# Designing a nanobody against a Listeria DUF6941 protein

A lone phenylalanine lies among the leucines and isoleucines of this site on a DUF6941 family protein from Listeria, where hydrophobic strands meet polar loops. All structures and outcomes here are computed predictions, and no binding was measured.

Target: MTRIASFVCCLALNQDDNQIKIVNPINTVKLKRLPNNFSFIINFTLVDFDANTENLLKVTIKDPSDKIVFDSGELPYPKGYINDNKTTNSINIALNLSNLMIESFGEYNIFIKSHEKQIDSFPLYFEEDGSYEQ

Starting nanobody: EVQLVESGGGLVQAGGSLRLSCAASGFTGRYLGTTWYRQAPGKEREWVAAIRSDGSTGYADSVKGRFTISRDNSKNTVYLQMNSLKPEDTAVYYCNVRVQLRDWVTLGYWGQGTQVTVSS

Structure prediction before any mutation:
Amino acid sequence: MTRIASFVCCLALNQDDNQIKIVNPINTVKLKRLPNNFSFIINFTLVDFDANTENLLKVTIKDPSDKIVFDSGELPYPKGYINDNKTTNSINIALNLSNLMIESFGEYNIFIKSHEKQIDSFPLYFEEDGSYEQ
Amino acid sequence: EVQLVESGGGLVQAGGSLRLSCAASGFTGRYLGTTWYRQAPGKEREWVAAIRSDGSTGYADSVKGRFTISRDNSKNTVYLQMNSLKPEDTAVYYCNVRVQLRDWVTLGYWGQGTQVTVSS
């Protein structure tokens, strides 16, 4: 059964010494004003996917009013594979979202679907900066 | 379909050598690079060496000078030559192959691992 592991939103994936490093994981983003543009990365691992079917992944983000503000469209990823050691299959997936328009504060939800079936969802919060500067 | 086959692991005496292979086929997207990781029992997975699509390489300090990563583009195979092996190198070795599916989407495929055991 397909599952999501190691989900994180972050500001960057950097390579130092050819390592992929998660930089500034985020759960709550503070913004001074709206509307605003925000760039970030959604990173996760898809595990235990069905080796016998073509797999289509879709990522959508809805704002606090349930309005879709991002839709990846269908992203193909290969069928599962088997090697001699027979362990669980996995694929790391990183989406680099540039200039997502933020028009309201509150809970945004990131939905991950495969074959039109929702696998999981994850919250990300946008809040007004407490400094109250414009 | 994507296939990743790691091979070349085994039991070797300290001071010996092994050559690991990561053979990949069926990519969707543009090849970005291959990274070897290892994981010893009870420890976190650590990176070991990487090669990028432009041929540039990097190594963890613990293996620098002993391990060499290389790629045979004609066979889509990446090798990890491991010389002067130490008992501390004992681990399951994994390859991770990264491709760019779209300008904003990167996929990383994990192999299933190959065991390296270095006896003293």
């Amino acid at each position: 059964m397909t599952r999501i592991a190691s989900f994180v939103c972050c500001l960057a994936l950097n390579q130092d010494d050819n390592q992929i490093k998660i930089v500034n994981p985020i759960n709550t983003v503070k913004l001074k004003r709206l509307p605003n543009n925000f760039s970030f990365i959604i990173n996760f691992t898809l595990v235990d996917f069905d080796a016998n079917t073509e797999n289509l992944l879709k990522v959508t983000i809805k704002d606090p009013s349930d309005k879709i503000v991002f839709d990846s469209g269908e992203l193909p990823y290969p069928k599962g594979y088997i090697n001699d050691n027979k362990t669980t299959n996995s694929i790391n997936i990183a989406l680099n979202l540039s200039n997502l328009m933020i028009e309201s504060f509150g809970e945004y939800n990131i939905f991950i679907k495969s074959h039109e079936k929702q696998i999981d969802s994850f919250p990300l919060y946008f809040e007004e900066d407490g400094s109250y500067e414009q | 379909e994507v296939q990743l086959v790691e091979s070349g692991g085994g039991l070797v005496q300290a001071g010996g050598s092994l050559r690991l292979s990561c053979a990949a086929s069926g990519f969707t997207g543009r090849y970005l690079g291959t990274t070897w990781y290892r994981q010893a029992p009870g420890k976190e997975r650590e990176w070991v060496a990487a090669i990028r699509s432009d041929g540039s390489t990097g190594y963890a300090d613990s293996v620098k000078g002993r391990f060499t990563i290389s790629r045979d583009n004609s066979k889509n195979t990446v090798y990890l030559q491991m010389n002067s092996l130490k008992p501390e190198d004992t681990a399951v070795y994994y390859c991770n192959v990264r491709v760019q599916l779209r300008d904003w989407v990167t996929l990383g495929y994990w192999g299933q691992g190959t065991q390296v055991t270095v006896s003293s």

Numbering runs sequentially along each chain, without an antibody scheme. The nanobody's CDR3 pairs its backbone with the target strand carrying N92, A94 and N96. Each mutant is compared with its parent, the best design so far.

## 1. Positions 52, 102 and 108

Binder R52 grazes target Q15 and N18, R102 touches target E74 and L75, and G108 pairs with target N92. What follows from R to Y at position 52, R to K at 102 and G to D at 108?

The mutant ranks far lower and cannot be placed confidently on the target. No single substitution can be blamed.

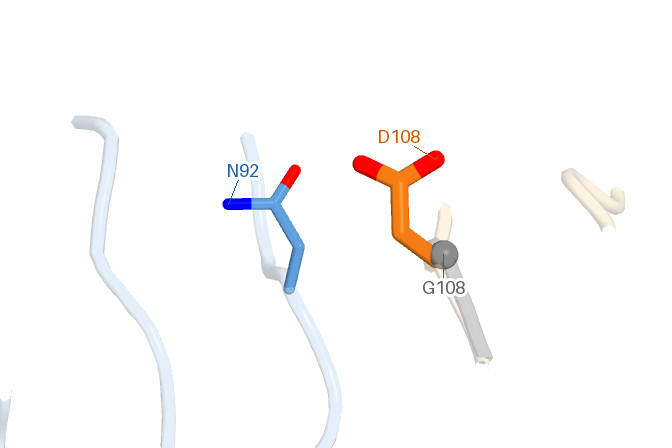
G to D at position 108, laid onto the parent's pose near target N92, with old side chains gray, new ones orange and target residues blue. Each close-up shows one of several predicted models, with close polar atoms joined by dashes; a bond that most other predictions lack is treated as absent in the text.

## 2. Position 108

Binder G108 offers target N92 only a backbone hydrogen bond. What does G to R at position 108 do?

Predicted affinity increases, and this mutant becomes the parent. Arginine keeps the bond and reaches target I20, while binder T35 and Y37 gain hydrogen bonds to the backbone of target D17 and N18. The long, positive side chain probably helps settle this acidic loop.

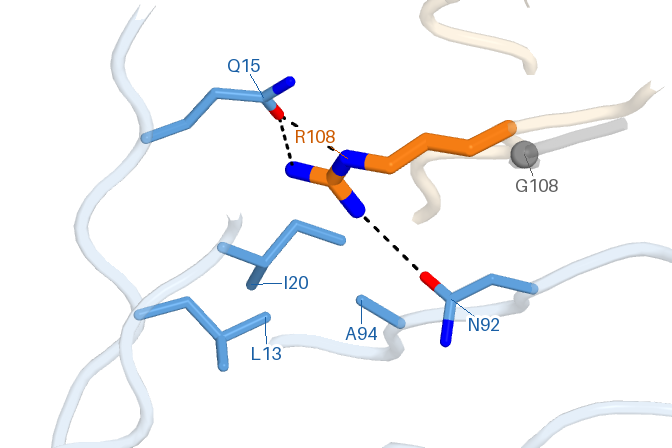
G to R at position 108, with target L13, Q15, I20, N92 and A94.

## 3. Position 52

In CDR2, binder R52 now forms a salt bridge with target D17. How does R to Y at position 52 fare alone?

It ranks lower. Tyrosine finds no lasting contact, and binder T35 and A50 also lose D17. In this parent, the charge pair seems to steady the loop.

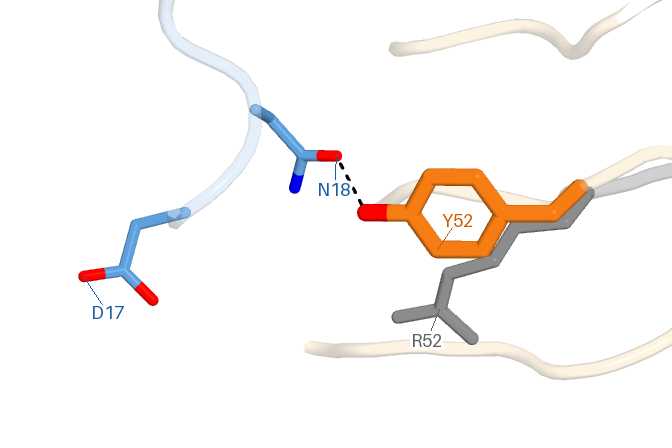
R to Y at position 52, with target D17 and N18.

## 4. Position 102

Binder R102 lies against target L75. What is the effect of R to V at position 102?

Predicted affinity is much lower. Valine makes no stable contact, and the hydrogen bonds from binder T35 and Y37 vanish. Although hydrophobic, valine is probably too short to reach the leucine.

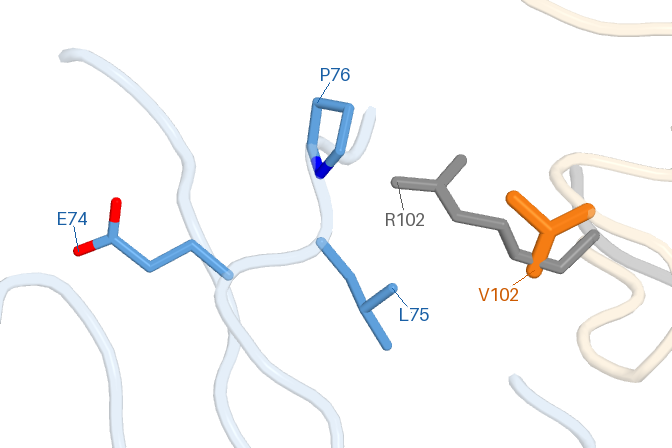
R to V at position 102, with target E74, L75 and P76.

## 5. Positions 58, 98 and 101

Binder G58 and R98 brush target D17 and Q15 respectively, and L101 rests on target L75 and P76. What about G to V at position 58, R to Q at 98 and L to N at 101?

Predicted affinity decreases sharply. V58 meets target N18 and Q98 hydrogen-bonds to target Q15, but N101 only skims P76, and binder R52 loses its salt bridge. Lost hydrophobic cover may contribute, though the three effects cannot be separated.

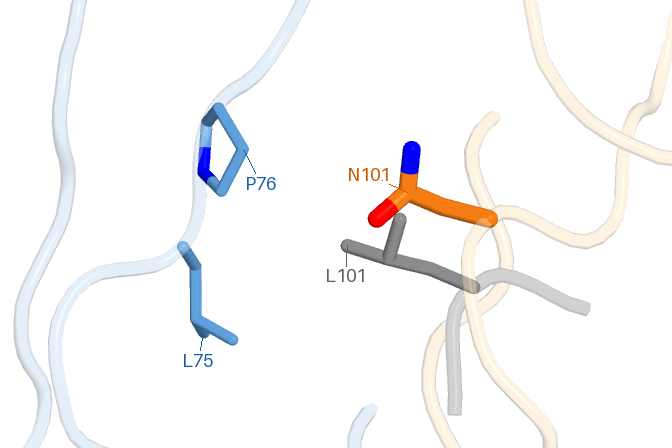
L to N at position 101, with target L75 and P76.

## 6. Position 104

Binder W104 covers target F70, S72 and L95 and pairs with the backbone of target N96. Where does W to H at position 104 rank?

It ranks far lower, with no reliable binding pose. Histidine is probably too small and polar for this largely hydrophobic patch.

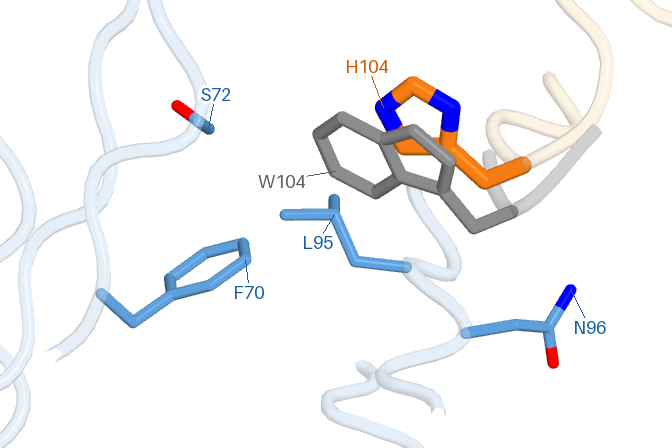
W to H at position 104, with target F70, S72, L95 and N96.

## 7. Position 108

Binder R108 leans on target I20 and pairs with target N92. What happens with R to Q at position 108?

Predicted affinity decreases greatly. Glutamine keeps the backbone bond but loses I20, and binder T35 and Y37 release the loop. Arginine's reach, charge or both appear to matter.

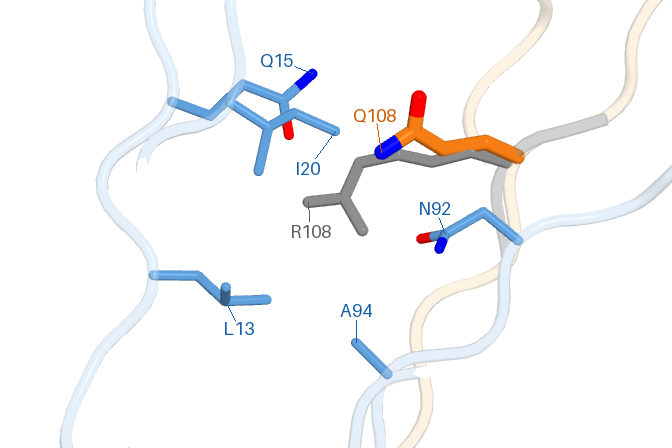
R to Q at position 108, with target L13, Q15, I20, N92 and A94.

## 8. Position 52

Binder R52 still pairs its charge with target D17. How does R to P at position 52 compare?

Predicted affinity is lower. Proline has no persistent contact, and binder T35 loses its bond to D17. As with tyrosine in mutant 3, the likely cost is a loop contact left unreplaced.

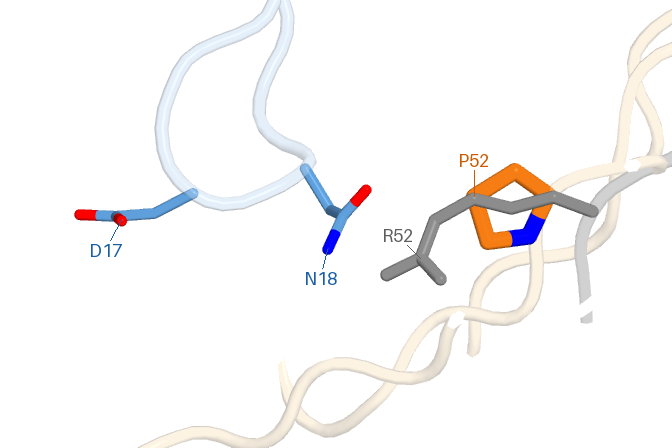
R to P at position 52, with target D17 and N18.

## 9. Position 105

Binder V105 touches only target L75. What comes of V to Y at position 105?

The mutant ranks higher and becomes the parent. Tyrosine spreads across target L75, P76, I93 and L95 and hydrogen-bonds to the P76 backbone. Its ring probably fills a hydrophobic space that valine leaves open, while its hydroxyl finds a polar partner.

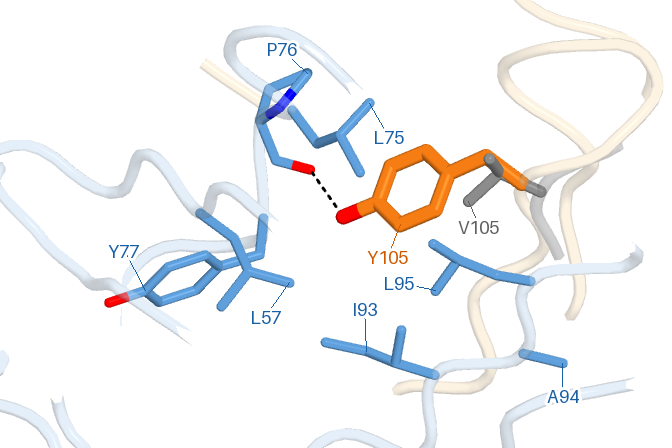
V to Y at position 105, with target L57, L75, P76, Y77, I93, A94 and L95.

## 10. Position 104

Binder W104 now contacts target F70, S72, L75, L95 and N96. What does W to F at position 104 change?

Predicted affinity decreases. Phenylalanine keeps the backbone bond and most of the packing, losing only its packing against N96. Together with the histidine result, this suggests a preference for a large hydrophobic ring.

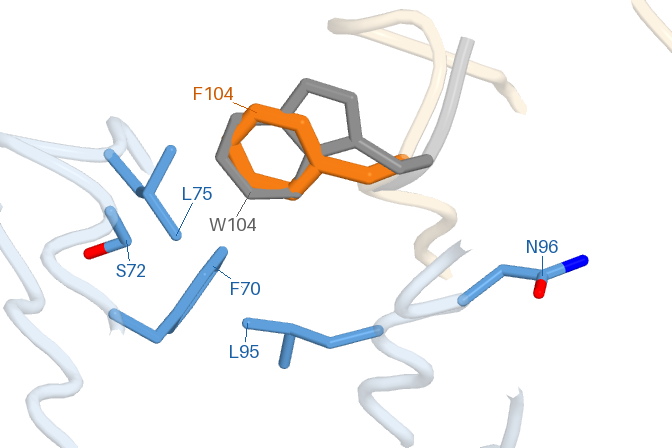
W to F at position 104, with target F70, S72, L75, L95 and N96.

## 11. Positions 99, 105 and 108

Binder V99 has no regular partner, Y105 spans target L75, P76, I93 and L95, and R108 engages target N18, I20 and N92. What results from V to T at position 99, Y to A at 105 and R to D at 108?

The mutant ranks far lower, and its pose is uncertain. Alanine removes the ring and aspartate puts negative charge near an acidic loop. Either could hurt, but neither is isolated here.

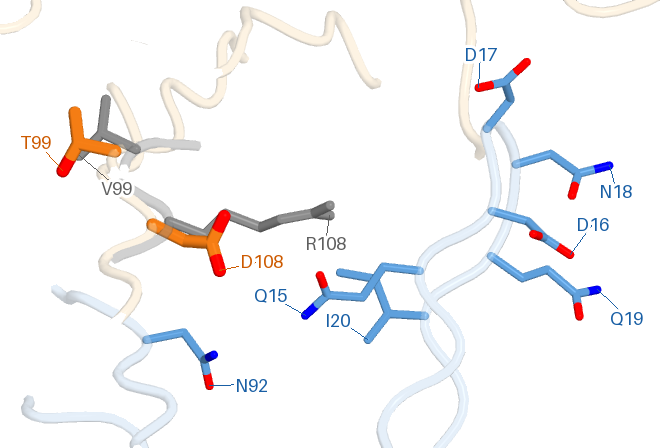
R to D at position 108 and V to T at 99, with target Q15, D16, D17, N18, Q19, I20 and N92.

## 12. Positions 31, 52 and 106

Binder Y31 has no lasting contact, R52 bridges to target D17, and T106 pairs with the backbone of target A94. How do Y to F at position 31, R to Y at 52 and T to Y at 106 fare together?

Predicted affinity is higher, making this the new parent. F31 stays out of contact. Y106 keeps the backbone bond and lies against target Q15 and N96, while Y52 meets target D16 and hydrogen-bonds to target N18. Tyrosine at 52 ranks lower alone in an earlier parent, so its value probably depends on its surroundings. No single substitution can take the credit.

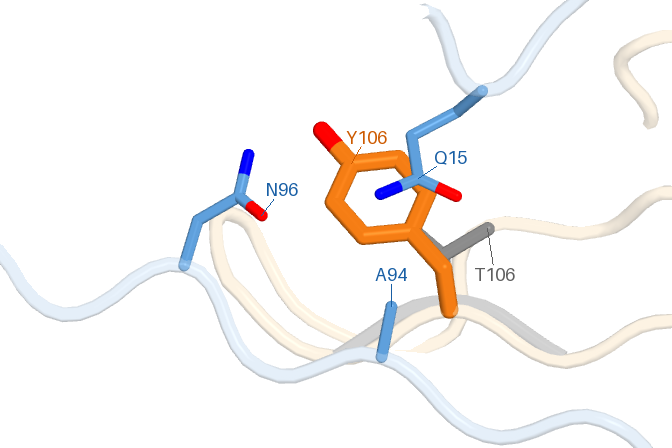
T to Y at position 106, with target Q15, A94 and N96.

## 13. Position 106

Binder Y106 touches target Q15 and N96 and pairs with target A94. What follows from Y to W at position 106?

Predicted affinity is far lower. Tryptophan stays on A94 and N96, but both it and binder L32 lose Q15, and binder R45 loses target T87. The bulkier ring may fit poorly between strand and loop.

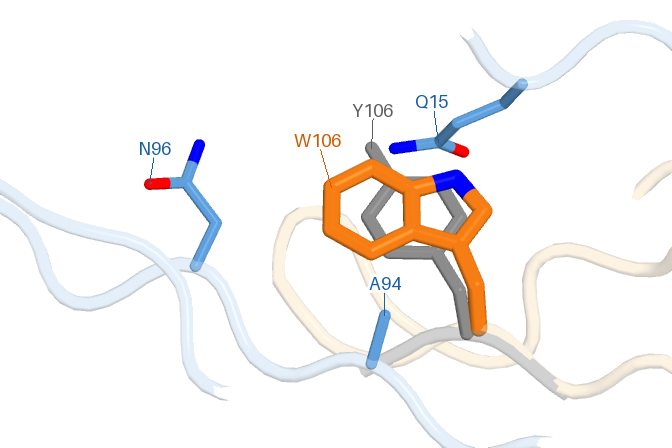
Y to W at position 106, with target Q15, A94 and N96.

## 14. Position 33

In CDR1, binder G33 makes faint contact with target D16. What is the effect of G to H at position 33?

The mutant ranks lower. Histidine only brushes target Q15, D17 and N18, while binder Y52 and S53 lose contacts with D16. The added bulk probably nudges the loop away from CDR2.

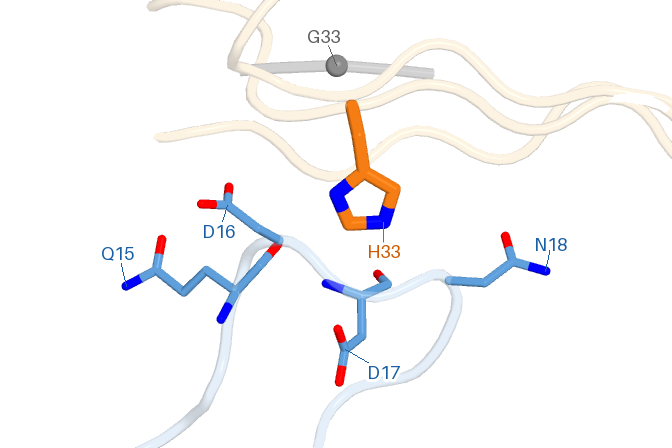
G to H at position 33, with target Q15, D16, D17 and N18.

## 15. Positions 33, 98 and 105

Binder G33 skims target D16, R98 forms a salt bridge with it, and Y105 covers target L75, P76, I93 and L95. What about G to S at position 33, R to T at 98 and Y to M at 105?

Predicted affinity decreases steeply. S33 has no stable contact, T98 merely grazes target Q15, and M105 keeps only L75. Losing the salt bridge and the ring plausibly both matter, in unknown shares.

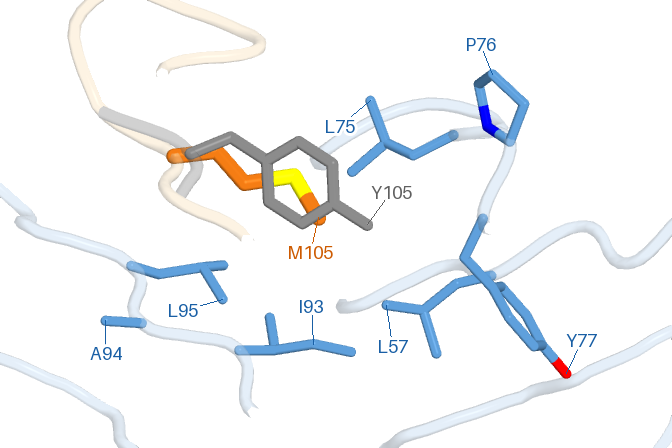
Y to M at position 105, with target L57, L75, P76, Y77, I93, A94 and L95.

## What this target wants

Mutant 12 is the best overall, ranking far higher than the start with a confidently predicted interface. It carries F31, Y52, Y105, Y106 and R108.

Final nanobody: EVQLVESGGGLVQAGGSLRLSCAASGFTGRFLGTTWYRQAPGKEREWVAAIYSDGSTGYADSVKGRFTISRDNSKNTVYLQMNSLKPEDTAVYYCNVRVQLRDWYYLRYWGQGTQVTVSS

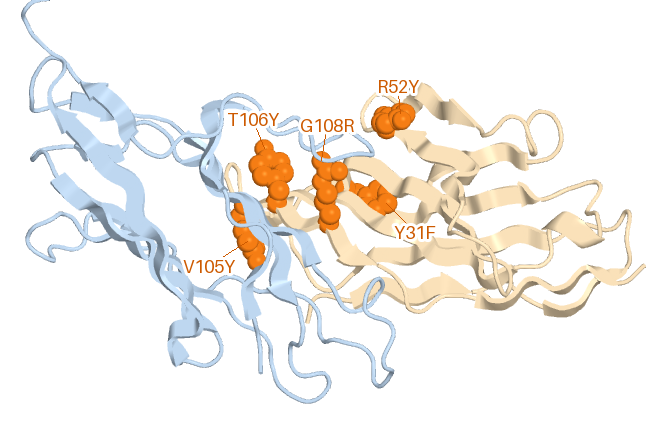
The final complex, with the target pale blue, the binder pale orange and side chains that differ from the start as orange spheres.

The predictions favor a CDR3 that pairs through positions 104, 106 and 108 with target N96, A94 and N92. Binder W104 and Y105 supply large rings for the hydrophobic surface around target L75, I93 and L95. At 106, tyrosine is preferred to tryptophan, and at 102, arginine to valine.

For the acidic target loop from N14 to N18, the predictions favor long, positive side chains and hydrogen-bond donors. In the final model, binder R108 bonds to the loop's backbone and R98 pairs with target D16, though position 98 is never varied alone. Position 52 does best when it engages this loop, through arginine or, in the final setting, tyrosine.

The predictions argue against smaller rings at 104, a shorter neutral residue at 108 and bulk at 33. Aspartate at 108 and losing the ring at 105 also look unfavorable, although both appear only alongside other substitutions.